# A minibinder against the peroxide stress protein YaaA

## The target and its site

The target was the peroxide stress protein YaaA from Pseudomonadota, or possibly one domain of it.

Target sequence: MKKRIALVSCVKSKRQHAVAAAEMYTSPLFAGMRRYAERHTDAWYILSAEFGLLRPDTVISPYERTLNTMLKHERAIWAERVKQQLNDVLSAEASVVVLAGKRYRESLIPFLESKQLSVEVPMHGLSFGRQLRWLKEH

The starting design was a helical minibinder of 81 residues: HHHHHHHNQQTNREYADAFLEEFEDEVESYLSRHPSPEFRREAEQMIARAKRRLRGGNLETFDEFDREYERIMREFRQFQQ

Structure prediction before any mutation:
Amino acid sequence: MKKRIALVSCVKSKRQHAVAAAEMYTSPLFAGMRRYAERHTDAWYILSAEFGLLRPDTVISPYERTLNTMLKHERAIWAERVKQQLNDVLSAEASVVVLAGKRYRESLIPFLESKQLSVEVPMHGLSFGRQLRWLKEH
Amino acid sequence: HHHHHHHNQQTNREYADAFLEEFEDEVESYLSRHPSPEFRREAEQMIARAKRRLRGGNLETFDEFDREYERIMREFRQFQQ
Repeated sequence: MKKRIALVSCVKSKRQHAVAAAEMYTSPLFAGMRRYAERHTDAWYILSAEFGLLRPDTVISPYERTLNTMLKHERAIWAERVKQQLNDVLSAEASVVVLAGKRYRESLIPFLESKQLSVEVPMHGLSFGRQLRWLKEH
Repeated sequence: HHHHHHHNQQTNREYADAFLEEFEDEVESYLSRHPSPEFRREAEQMIARAKRRLRGGNLETFDEFDREYERIMREFRQFQQ
């Protein structure tokens, strides 16, 4: 039986105190991606610039770090950390849905494909506004 | 309709903020790949203009915010050339 897993990227806008990771991020984009993951997948994880791969119920404090302004080698170090964490949670038969921006997903997609996992990026190629609309419609 | 009116204003503020944050991310991502004090000064001016256009109160629907954002992005892409 394939387990369907969602990977959801974090966003800049955050609560100002410690909460569960699923509650930390306050943008409409994140809310839509969370809703999609909870409706359509068996489990989901957050791709955090600060913590790497997060379970949604892990309590975290707010942070300022973002992949969008990292240097290339810093993103590579982050990506290797996430790949190691993914090895700990993904089964050999997992199906993965990626709800993450290009900088969060770019090195992860080849890694997941090298493990011969099914990978979907449902919002690939959509403009920001079209992503928000897609998430409302699905 | 008082309740509905307040909800629309808060929703519009949320859209304006989301689109502005996305534009700010695009600008910072570009500048991290092309660091320049001149580009940073110009980028700050572009962000200030985008803030006025998205938060100025002239936009009432999601489609209006999306179209205005796409105009802002088109101008930014032209700036990059």

The site combined hydrophobic target residues (P28, F128, L132), polar ones (N68, T69) and several positive charges (K12, R103, R133, K136). The binder met it with helices 1 and 3. All structures described here, and every gain, loss or lack of change, were computed rather than measured. Each variant carried mutations in the binder and was compared with the current lead, initially the starting design.

## Helix 1 opposite target K12 and F128

With A18->G, D25->L and R33->K introduced, binding was predicted to weaken greatly. The variant could not be placed reliably on the target. Binder A18 had rested against target P28 and F128, and D25 had formed a salt bridge with target K12. Glycine removes a methyl group and destabilizes helices, while leucine cannot pair with a charge, so either may have hurt. Lysine at 33 retained the positive charge that had sat near target R103.

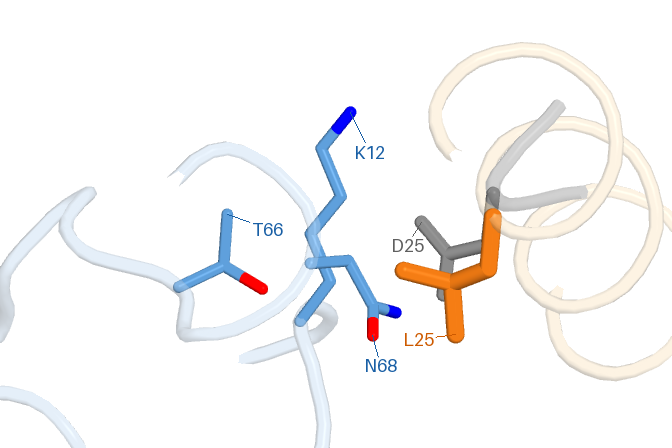
D25->L near target K12, T66 and N68, with the old side chain gray, the new one orange and target residues blue. Only one of the repeated predictions is pictured each time, with dashes for its possible hydrogen bonds; the text goes by what most predictions agree on, which may be fewer bonds.

F19->Y, E21->Y and D25->K made predicted binding much weaker. No dependable pose emerged. Binder F19 had packed against target F128 and G129, where a hydroxyl might be hard to bury, and E21 had only grazed target K12 and S13. Lysine at 25 also replaced the salt bridge partner of K12 with a like charge.

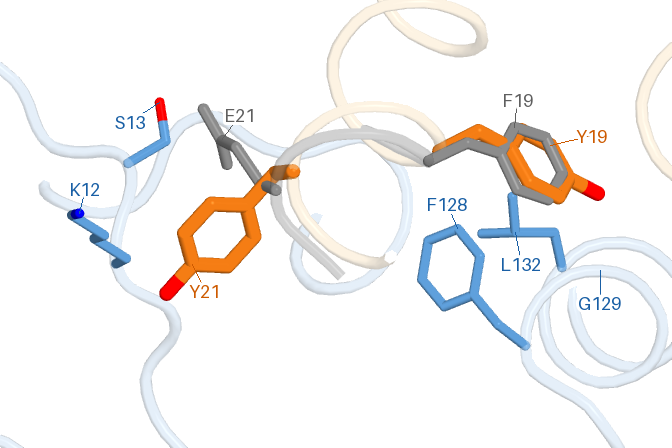
F19->Y and E21->Y with target K12, S13, F128, G129 and L132.

When Q10->E and R74->A were applied, binding was expected to stay about the same. Neither position, on helices 1 and 3 respectively, touched the target consistently before or after. The starting design remained the current lead.

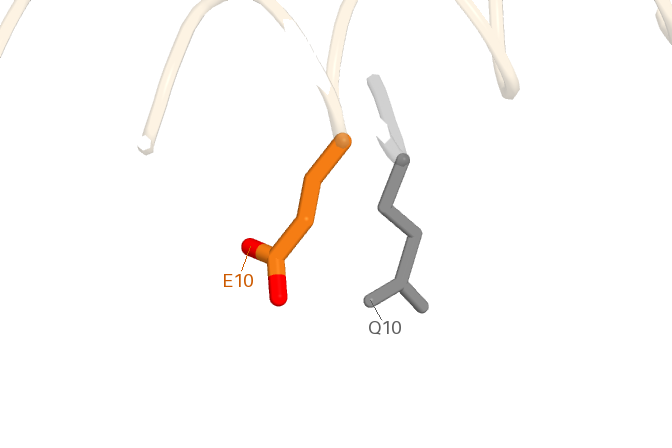
Q10->E, with no target residue close enough to be drawn.

With E22->W and E70->K introduced, modelled binding fell sharply. The complex was left uncertain. Binder E22 had lain against target F128, and tryptophan may have been too bulky there. E70 had only brushed target S127, but reversing its charge may also have been costly near a basic surface.

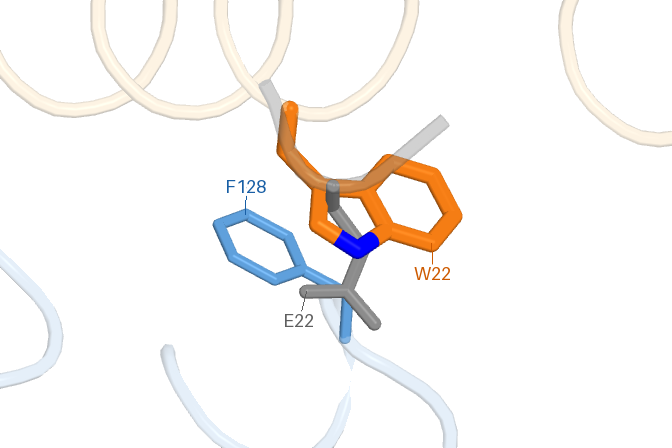
E22->W beside target F128.

E21->H and D25->K made predicted binding far weaker. Again the binder had no convincing placement. Both acids near target K12 were gone and a lysine took the place of one, so repulsion was a plausible cause.

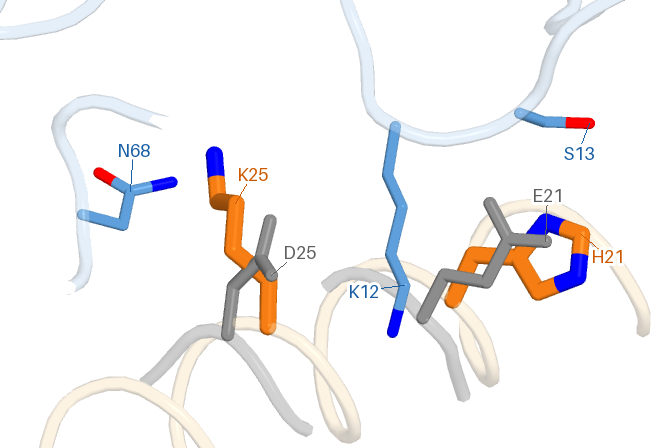
E21->H and D25->K with target K12, S13 and N68.

When F19->W and E24->Y were applied, binding was expected to weaken. Binder W19 kept the contacts with target F128 and G129 and reached L132, while E28 gained packing on target T69. Position 24 made no lasting contact in either form. These added contacts did not explain the loss.

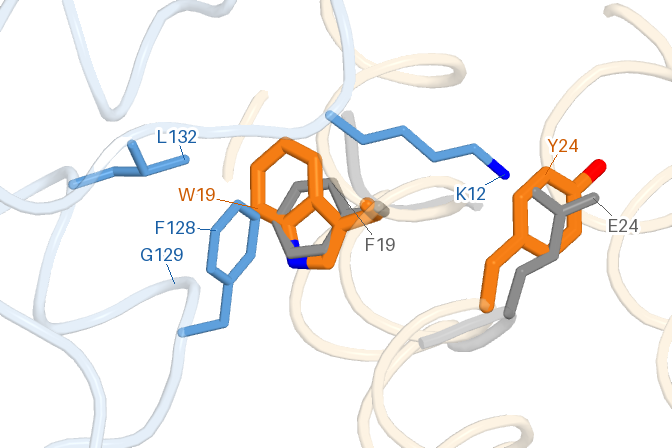
F19->W and E24->Y with target K12, F128, G129 and L132.

## Target N68 and the helix bearing L132

With D25->T and F62->L introduced, binding was predicted to improve. Binder T25 gave up the salt bridge with target K12 and packed against target N68 instead. On helix 3, the smaller L62 still touched target L132 and R133 but no longer G129, which binder D66 now contacted. The salt bridge from position 25 thus appeared dispensable, although neither mutation could be credited alone. This variant became the current lead.

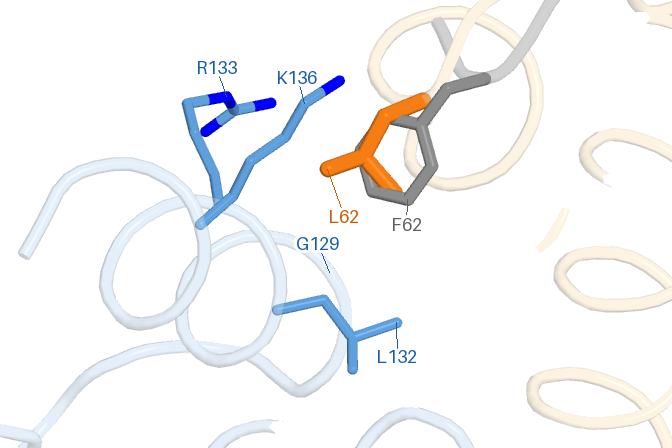
F62->L with target G129, L132, R133 and K136.

E22->Q, E28->D and L62->F left predicted binding essentially unchanged. Binder Q22 packed on target F128 as the glutamate had, D28 only skimmed target K12 and T69, and E21 gained a hydrogen bond to target S13. The restored F62 regained target G129 while D66 lost it. This hinted that the previous gain owed more to T25, though the accompanying mutations left that open. None of the three was kept.

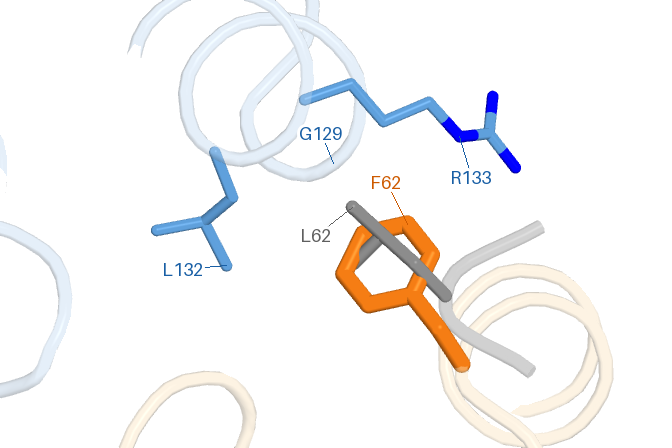
L62->F with target G129, L132 and R133.

When F19->I, E21->F and D63->I were applied, binding was expected to weaken severely. The model offered no trustworthy arrangement. In the current lead, binder F19 covered target F128, G129 and L132, E21 packed on target K12 and S13 and bonded to the S13 backbone, and D63 formed a salt bridge with target R133. The mutations removed a flat ring and two carboxylates, any of which could have mattered.

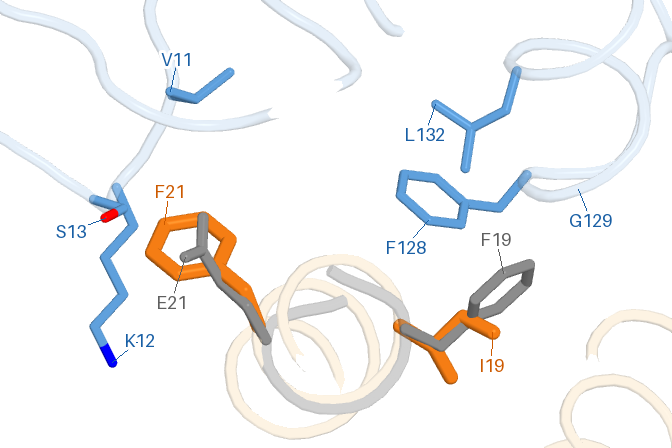
E21->F and F19->I, laid onto the earlier design's pose, with target V11, K12, S13, F128, G129 and L132.

## The edge at target T69 and R103

With F19->K and R33->W introduced, binding was predicted to drop steeply. The binding mode could not be established. Tryptophan removed the like charge near target R103, but added bulk. Lysine at 19 put a charge where a ring had met the hydrophobic target F128 and L132, which seemed the likelier problem.

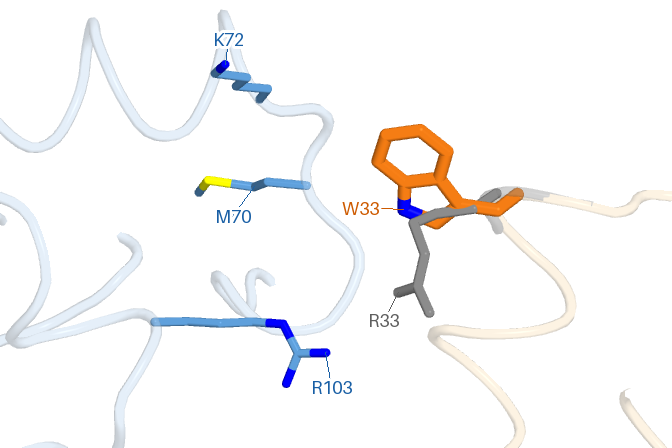
R33->W, laid onto the earlier design's pose, with target M70, K72 and R103.

E22->Q, T25->N and R33->D made predicted binding stronger. Binder D33 turned a like-charge encounter with target R103 into a salt bridge. N25 added a hydrogen bond to its packing on target N68, as an amide is well suited to do, and Q22 stayed against target F128.

Nearby contacts shifted too. Binder S32 took over a hydrogen bond to R103 from S29, which traded its bond to the N68 backbone for one to the side chain. E28 gained packing on target T69, and E21 lost its packing on target S13. The new polar pairings plausibly explained the gain, though no mutation was isolated. All three were carried forward in the current lead.

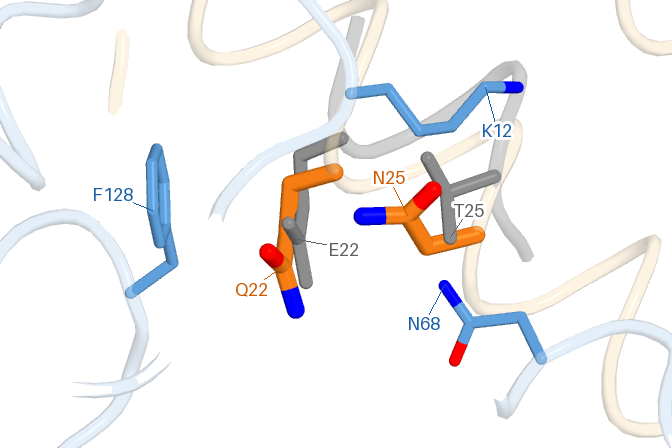
T25->N and E22->Q with target K12, N68 and F128.

When E28->K and Y69->E were applied, binding was expected to become far weaker. No reliable complex was obtained. Binder E28 had by now formed a salt bridge with target K12 while packing on target T69, so lysine probably turned attraction into repulsion. Binder Y69 made only slight contact with target F128, but losing its ring could have disturbed the binder's own packing.

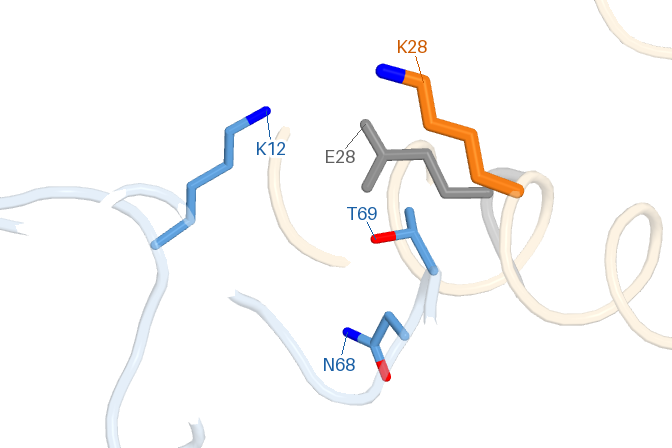
E28->K with target K12, N68 and T69.

With H6->R and S32->T introduced, predicted binding held roughly steady. Position 6 stayed clear of the target. Binder T32 kept its packing on target T69, reached L71, and swapped the hydrogen bond to R103 for one to the N68 backbone, while binder Y15 lost contact with target L132. The exchanges may have cancelled out, and the current lead stood.

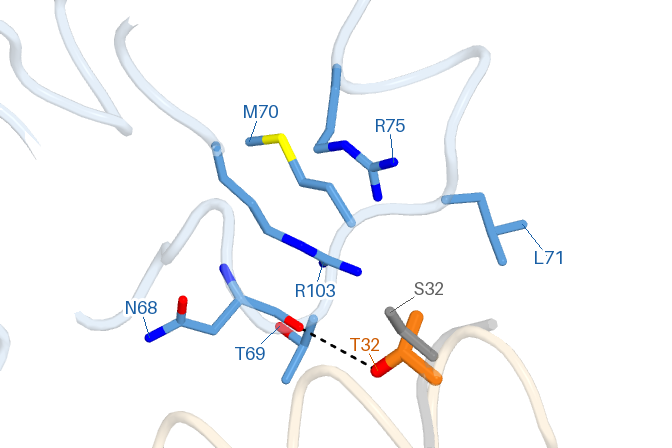
S32->T with target N68, T69, M70, L71, R75 and R103.

## Target P28 and the loop bearing K12

H7->A and E14->L made no appreciable difference to modelled binding. Position 7 had no steady partner, and binder L14 packed on target P28 just as E14 had. The nonpolar stem of glutamate may already have supplied what the proline needed. The variant was not adopted.

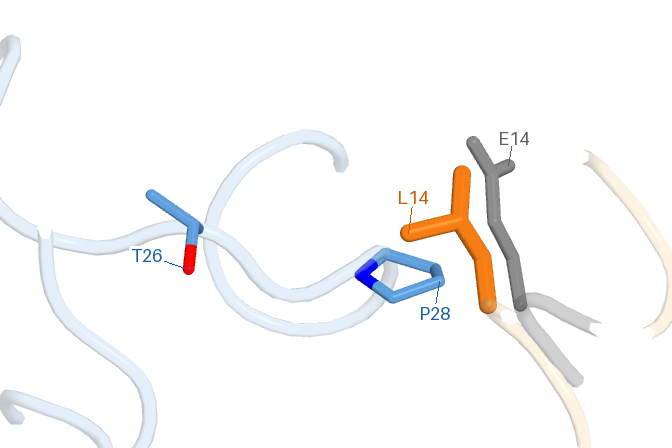
E14->L with target T26 and P28.

When E28->D and S36->D were applied, binding was expected to persist largely unchanged. The shorter binder D28 lost the salt bridge with target K12 but packed on target N68 and T69, and loop position 36 remained without a stable contact. Binder D66 gained a hydrogen bond to the target G129 backbone, while Y15 lost target L132. This salt bridge, too, seemed replaceable. The current lead was retained.

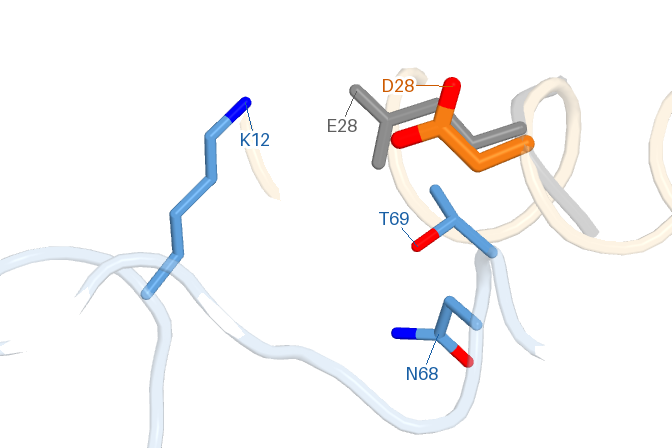
E28->D with target K12, N68 and T69.

With F19->I, E21->N and D66->S introduced, binding was predicted to weaken greatly. The binder could not be positioned with confidence. Binder E21 had hydrogen-bonded to the backbone of target K12 and S13, which a shorter, neutral asparagine might not manage. Isoleucine again removed the ring facing target F128, and serine shortened the side chain that had touched target G129. Their shares of the loss could not be separated.

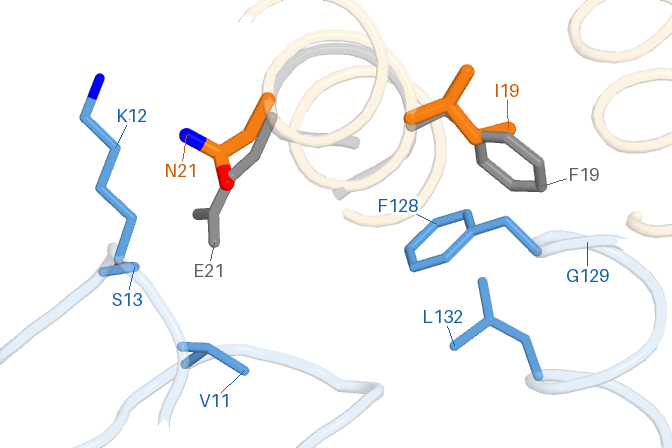
E21->N and F19->I with target V11, K12, S13, F128, G129 and L132.

E21->R, N25->R and E28->G made predicted binding much weaker. Binder R21 no longer held the target loop, R25 packed on target N68 without a hydrogen bond, and G28 lost the salt bridge with target K12 and hardly met N68 or T69. A hydrogen bond to target R103 moved from binder S32 back to S29. Removing two acids and adding two arginines near K12 probably spoiled the charge match.

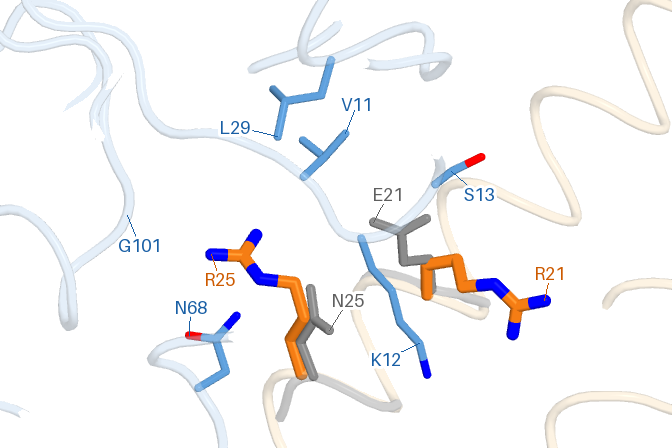
E21->R and N25->R with target V11, K12, S13, L29, N68 and G101.

## What YaaA wants from a binder

The best design differed from the start by E22->Q, D25->N, R33->D and F62->L. It was predicted to bind far better, with a confidently modelled interface.

Final sequence: HHHHHHHNQQTNREYADAFLEQFENEVESYLSDHPSPEFRREAEQMIARAKRRLRGGNLETLDEFDREYERIMREFRQFQQ

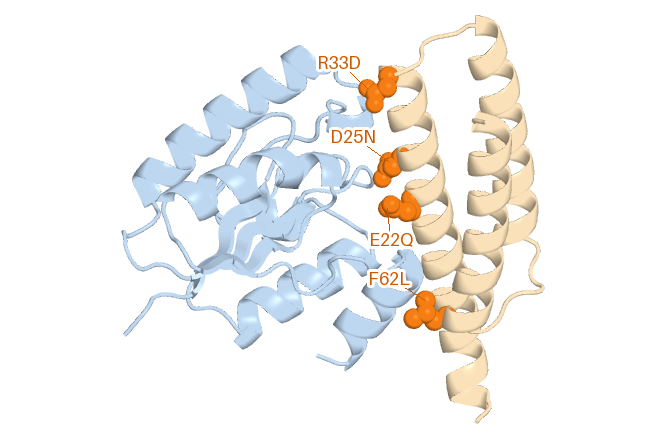
The final complex, with the target pale blue, the binder pale orange and side chains that differ from the start as orange spheres.

The predictions favored a hydrophobic center, with binder A18 and F19 against target F128, supported by glutamine or glutamate at 22. Y15 and leucine or phenylalanine at 62 covered target L132. Every variant that replaced F19 fared worse, though each carried other mutations.

Around that center, they favored acids facing the basic target residues: binder E21 at the K12 and S13 backbone, an acid at 28 near K12 and T69, D33 at R103 and D63 at R133. Small polar side chains suited the stretch between, with asparagine or threonine at 25, S29 bonding to target N68, and serine or threonine at 32. Like F19, E21 was never replaced without a predicted loss, always in combination.

The predictions argued against positive charges at binder positions 19, 21, 25 and 28 and, less firmly, against tryptophan at 19 or 22 and glycine at 18 or 28. Variants that changed positions 6, 7, 10, 14, 36 and 74 showed little computed effect.